Biochemist: A cysteine on a loop, with a second one three residues along, marks this site on a heavy-metal-associated domain-containing protein from Granulicella.

The target, possibly one domain of that protein, is: MIRRKFLGLMTIVGAGGLASLKAAKALDTQNAAYKVTGFTCITCAVGLETVLQRKRGIVRVNATYPEAIATITYNPGLISEQTIIQTIKDLGFQAQAINRS

The starting minibinder is: SDVREAYRRVERERSVEAFKELLDRLAEEQEVEDERSMRFLRHVKRKALEVKEGKKGAKRELRMHAYMIAMAFELMEEERRMLYRAVEIIIAAQ

Here is the predicted structure of the unmutated complex.
Amino acid sequence: MIRRKFLGLMTIVGAGGLASLKAAKALDTQNAAYKVTGFTCITCAVGLETVLQRKRGIVRVNATYPEAIATITYNPGLISEQTIIQTIKDLGFQAQAINRS
Amino acid sequence: SDVREAYRRVERERSVEAFKELLDRLAEEQEVEDERSMRFLRHVKRKALEVKEGKKGAKRELRMHAYMIAMAFELMEEERRMLYRAVEIIIAAQ
């Protein structure tokens, strides 16, 4: 894996502040949580975490077993919730958003 | 390559030990070093032992975990084919 740069916290200097603020806001993250169908052991949860964590735009992922809850912190400017859900489906699981009805 | 030699060892020995070595060579070839990926790899190695031990459901789970490895490590097509064949070899040997 080759990851050369992570976004750094910029020290704000002078007249560039407004543009820097817009760049900082584009780095904002969102949280999503899913009930996952198809886990049969802890290794399924670990594998889901591993696949998702390597995708660009995923900041943090945690998946539990037997509860089968996946929680993801992501940058919506880099990856969509739809892509996250599709990734879970591509692994052979199903994802249902928890804080929706 | 080291991956191909490890795969040939799986074909020859049909053993979990050879399969574990193949997993290590795949991780090395793709320069996978992060703790989460290495933890996942250890879990998959344990699943292979469960297949050898005849644990219910272990065969299906190992197939699924191999697919996850292929995605997580971004394996090339040849490497994916070797991994999937290796899984079937050790499943059939049990």

How do they meet?

Structural biologist: The binder's third and fourth helices lie against the target helix running from I42 to R54, and reach the neighboring C41, L91 and F93. Every structure and every verdict on binding here is a prediction from a computed interface, with nothing measured. Each round alters the binder and is compared with the reference, the best design so far.

Biochemist: The first round is F40S. What happens?

Structural biologist: It ranks far worse. The binder's F40, on helix 3, covers target T43, V46, G47 and T50, and with serine no reliable complex emerges. Glycine has no side chain, so G47 probably leaves a hollow that a ring fills and a small polar group cannot.

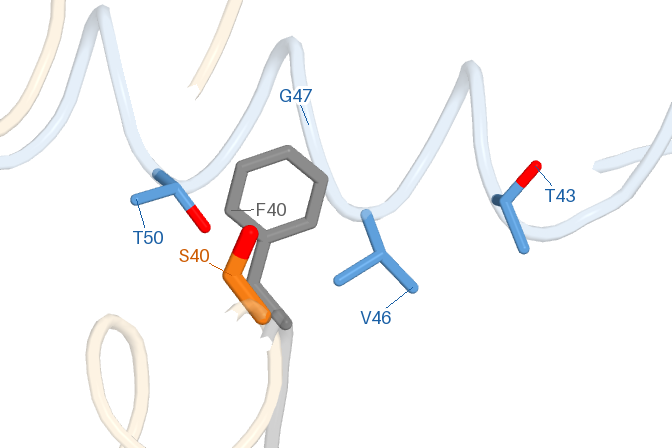
F40S is shown with target T43, V46, G47 and T50, with the old side chain gray, the new one orange and target residues blue. The close-ups each come from a single predicted structure, whose polar contacts are dashed; the description keeps to bonds found in a majority of the models.

Biochemist: And R36K?

Structural biologist: That ranks better and becomes the reference. On helix 3, lysine keeps arginine's salt bridge to target E49 and its packing against E49 and Q53. Packing on target T50 gives way to a backbone hydrogen bond, and another hydrogen bond reaches the backbone of target V61. Binder M68 also gains contact with target C44. The slimmer cation may simply fit more easily.

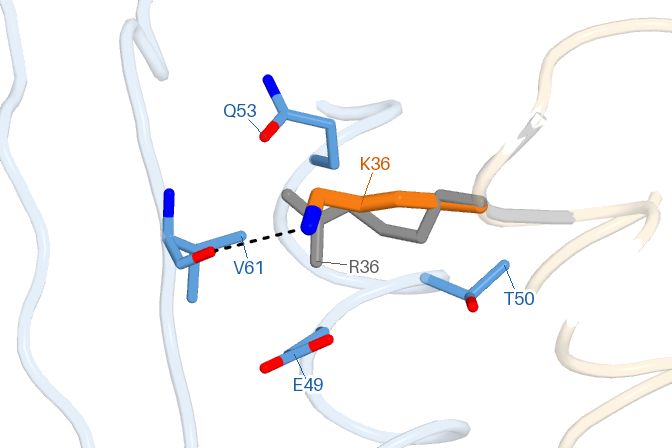
R36K appears with target E49, T50, Q53 and V61, the old binder laid onto the new pose.

Biochemist: What does F40V do?

Structural biologist: It is predicted to destabilize the complex severely, leaving no trustworthy pose. Valine is hydrophobic but short and branched, so greasiness alone seems insufficient to replace the ring across target T43 to T50.

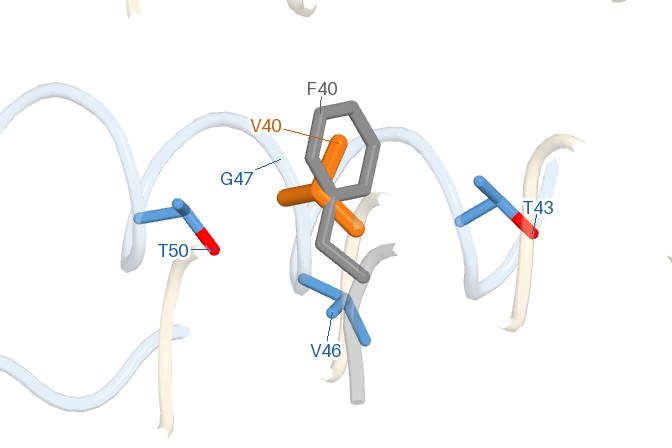
F40V is laid onto the earlier design's pose, beside target T43, V46, G47 and T50.

Biochemist: How about V32I?

Structural biologist: The ranking is essentially unchanged, so valine stays. Either side chain on this binder loop only grazes target R54, giving the extra carbon little to do.

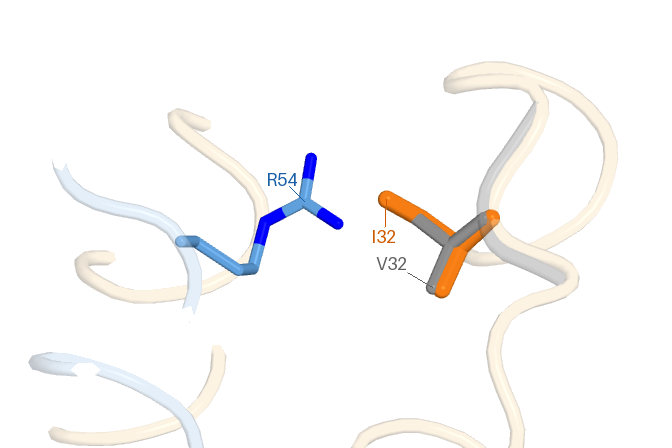
V32I is shown with target R54.

Biochemist: Where does Y67M land?

Structural biologist: It ranks worse. The tyrosine, on helix 4, hydrogen-bonds to the backbone of target D90. Methionine cannot donate that bond and rests against target L91 instead. Binder M71 picks up target D90, while binder R39 loses target V46. The new packing apparently fails to repay the losses.

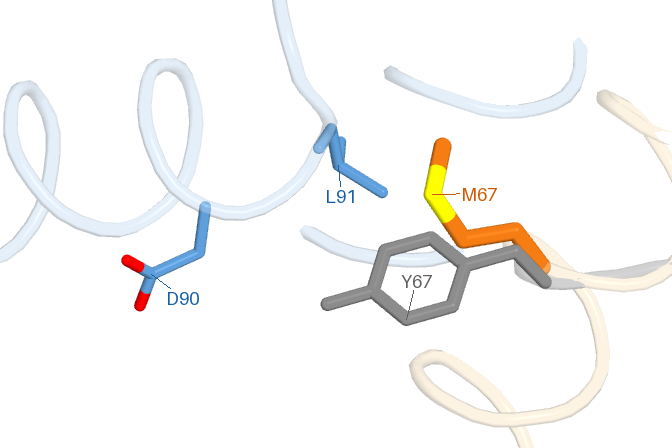
Y67M is drawn alongside target D90 and L91.

Biochemist: What comes of H43Y?

Structural biologist: It ranks about level, and histidine is kept. Both rings sit on helix 3 against target T43 and V46. Tyrosine also reaches target I42, with no evident benefit.

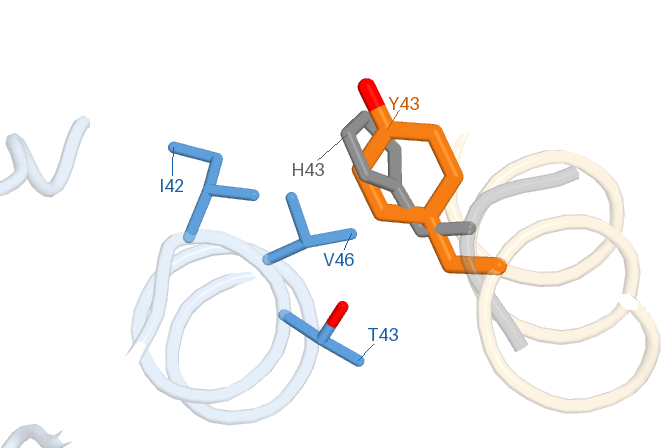
H43Y appears with target I42, T43 and V46.

Biochemist: And K36A?

Structural biologist: The prediction is a less stable complex. Alanine retains the backbone hydrogen bond to target T50 but gives up the E49 salt bridge, the packing on E49 and Q53, and the bond to V61. A methyl group presumably offers too little to this polar patch.

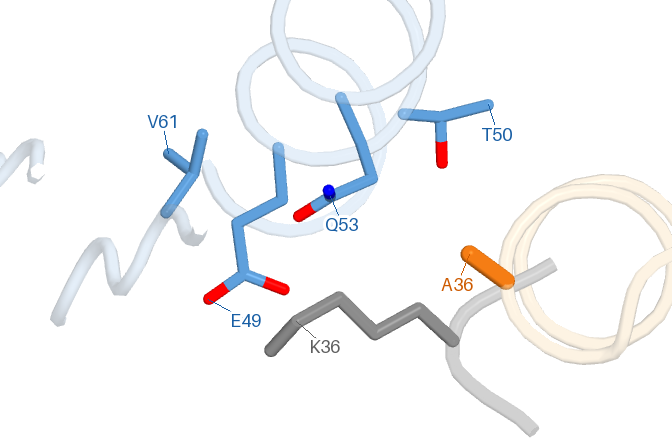
K36A is shown with target E49, T50, Q53 and V61.

Biochemist: What about D2S?

Structural biologist: It makes no real difference and is dropped. Neither residue, at the start of the binder's first helix, keeps any lasting contact with the target.

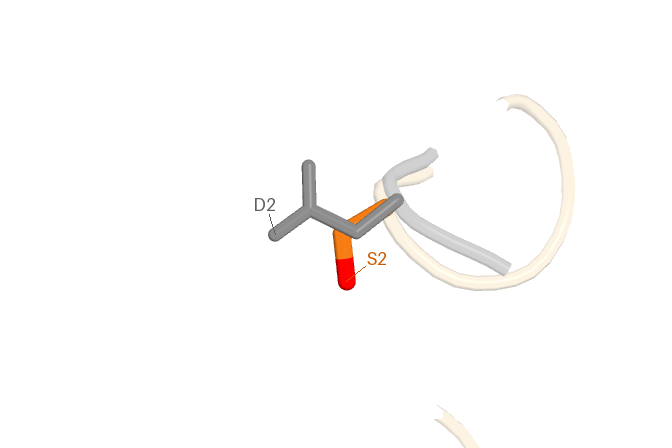
D2S is shown with no target residue near enough to draw.

Biochemist: How does A72P fare?

Structural biologist: It ranks far worse. The alanine, on helix 4, nestles against target V51, and its backbone hydrogen-bonds to target R54. With proline the binder finds no convincing placement. Proline lacks the amide hydrogen a helix relies on, so it likely distorts this close approach.

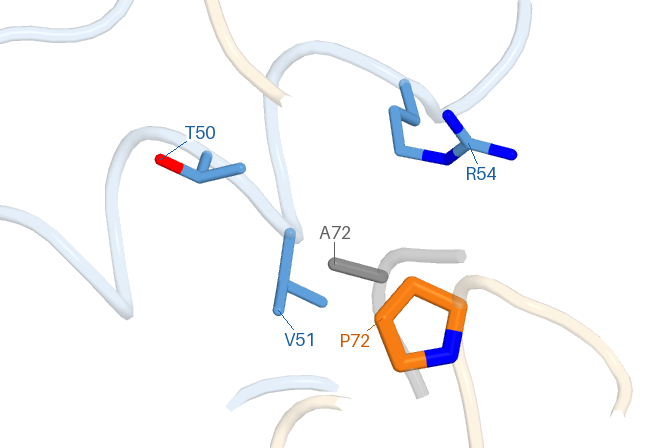
A72P is drawn with target T50, V51 and R54.

Biochemist: What follows from G57K?

Structural biologist: It ranks better, and we carry it forward. Neither residue touches the target consistently in this comparison, so contacts don't explain the gain. Replacing flexible glycine might steady helix 4, but that is conjecture.

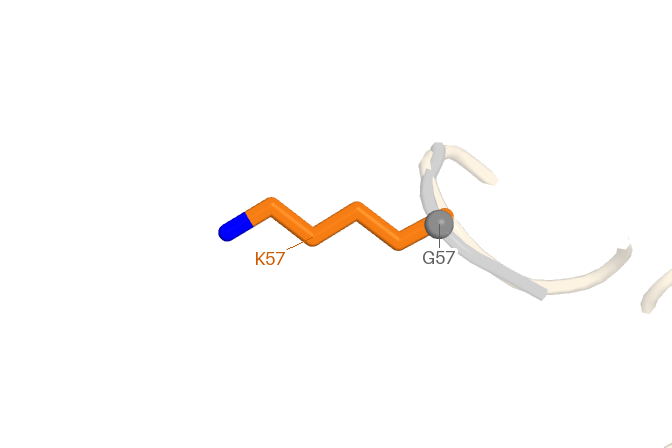
G57K appears with no target residue close enough to include.

Biochemist: And M64K?

Structural biologist: This mutation is predicted to stabilize the complex and joins the reference. Methionine, on helix 4, lies against target C44 and F93. Lysine gives up C44, keeps F93 and hydrogen-bonds to the backbone of target L91. Its carbon chain can cover the ring while its amine meets a carbonyl, which plausibly suits the end of a target helix.

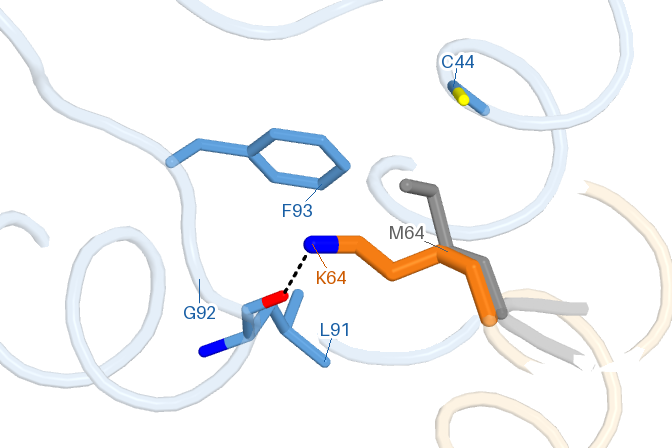
M64K is shown with target C44, L91, G92 and F93.

Biochemist: What happens with E33I and H43L together?

Structural biologist: The pair ranks better and gives us a new reference. Loop position 33 goes from no stable contact to brushing target R54. Leucine keeps histidine's packing on target T43 and V46, but not the contact with I42 that histidine makes in this reference.

Target R54 also changes partners. It loses its salt bridge with binder D34, while gaining hydrogen bonds with binder Q30 and the V32 backbone, plus packing from F73. Binder M68 leaves target C44. The rearrangement may help, but neither mutation can be credited alone.

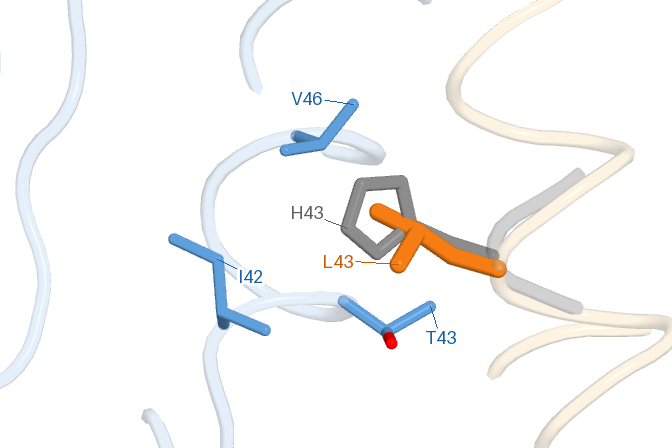
H43L is drawn with target I42, T43 and V46.

Biochemist: What does K36N give?

Structural biologist: The rank barely moves, and lysine stays. Asparagine keeps the backbone hydrogen bond to target T50 but loses the E49 salt bridge and the packing on E49 and Q53. Binder K57 now touches target T40. So the salt bridge looks dispensable in this design. Asparagine's polarity may suit the patch better than alanine does, though the two are judged against different references.

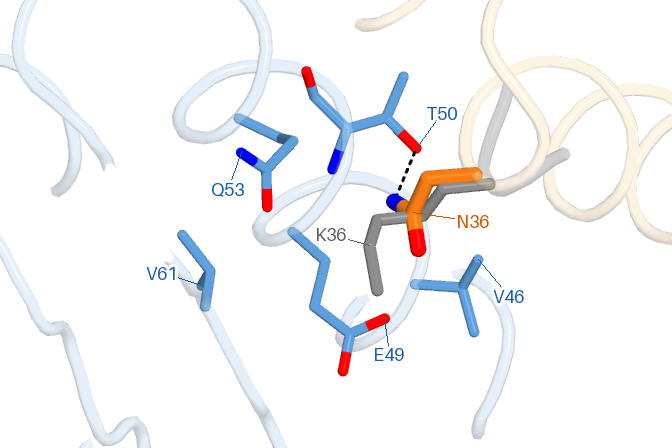
K36N appears with target V46, E49, T50, Q53 and V61.

Biochemist: How about K36L with L43H?

Structural biologist: Together they rank worse. Leucine lies against target E49, T50 and Q53 without lysine's salt bridge or the backbone hydrogen bond. Histidine adds target I42 to T43 and V46, and binder R39 takes over pairing with E49. Target R54 returns to binder D34, abandoning Q30, V32 and F73. That reversal could be the cost, but the blame cannot be divided between the mutations.

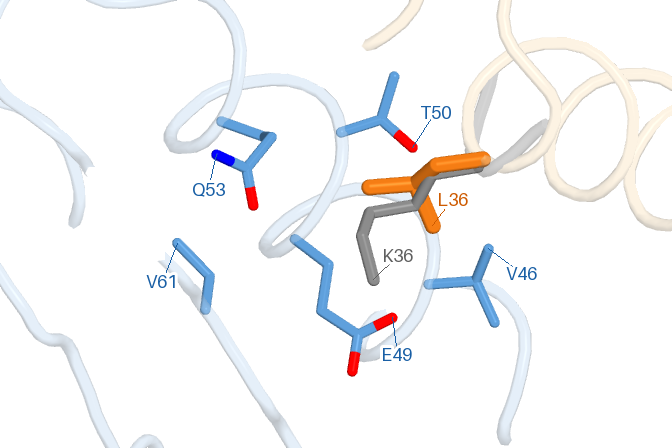
K36L is shown with target V46, E49, T50, Q53 and V61.

Biochemist: And F40N with A72L?

Structural biologist: A large destabilization is predicted, with no dependable pose. Asparagine removes the ring over target T43, V46, G47 and T50, while leucine adds bulk where alanine sits close to target T50, V51 and R54. Losing the ring could suffice, judging by serine and valine, so leucine's own effect remains unknown.

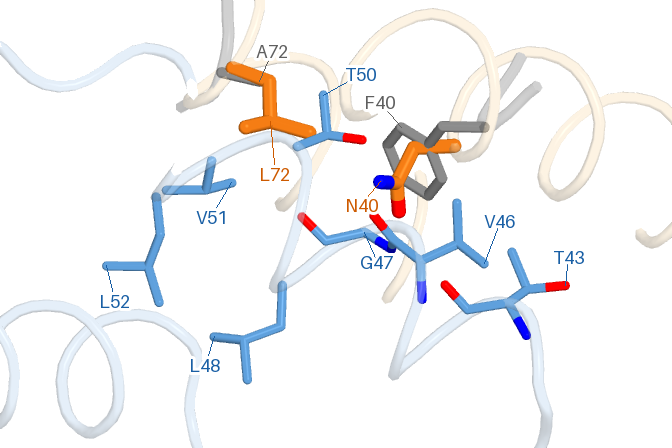
F40N and A72L are laid onto the earlier design's pose, with target T43, V46, G47, L48, T50, V51 and L52.

Biochemist: What about R39Y with L43F?

Structural biologist: That combination ranks far worse. In the reference, both helix 3 residues touch target V46, and L43 also meets target T43. The variant has no credible bound arrangement. Rings a turn apart may crowd each other, but tyrosine is tolerated at 43 in an earlier round, so an aromatic there need not be the problem.

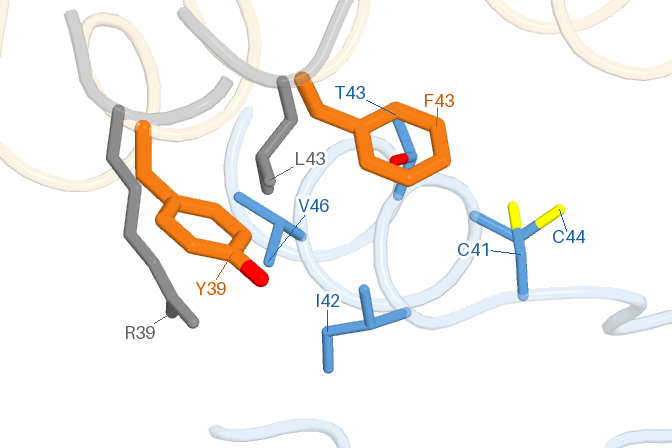
L43F and R39Y are laid onto the earlier design's pose, with target C41, I42, T43, C44 and V46.

Biochemist: Which design comes out on top?

Structural biologist: The one carrying E33I, R36K, H43L, G57K and M64K. It ranks far better than the start, and its interface is predicted with confidence.

Its sequence is: SDVREAYRRVERERSVEAFKELLDRLAEEQEVIDEKSMRFLRLVKRKALEVKEGKKKAKRELRKHAYMIAMAFELMEEERRMLYRAVEIIIAAQ

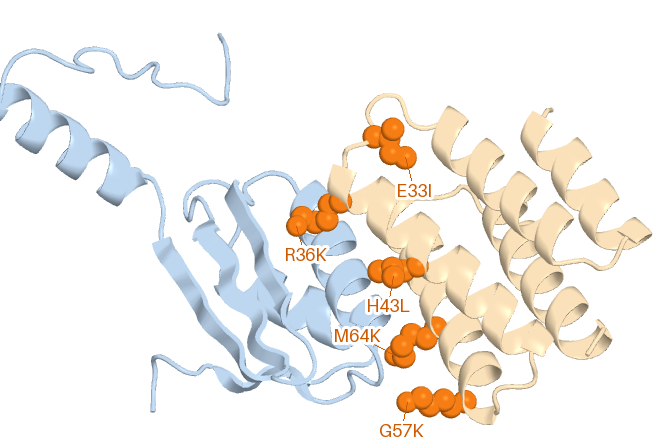
The final complex shows the target in pale blue and the binder in pale orange, with side chains that differ from the start as orange spheres.

Biochemist: So what does this target want from a binder?

Structural biologist: The predictions favor a broad hydrophobic ring at binder position 40, over target G47 and its neighbors, with leucine at 43 beside it. Near target E49 and Q53, they favor lysine at 36, although asparagine is tolerated.

On helix 4, they favor side chains that combine packing with a hydrogen bond to the target's backbone: K64 to L91 and Y67 to D90. Binder M68 and M71 add hydrophobic cover on target L91, E61 and H65 meet target T40 and T43 respectively, and A72 fits closely against the target helix. K57 is favored too, and in the final model it bonds to the backbone of target T40. Target R54 is held by binder Q30, F73 and the backbones of V32 and A72.

The predictions argue against small or polar replacements at 40, alanine at 36, methionine at 67, proline at 72, and the pairs K36L with L43H and R39Y with L43F.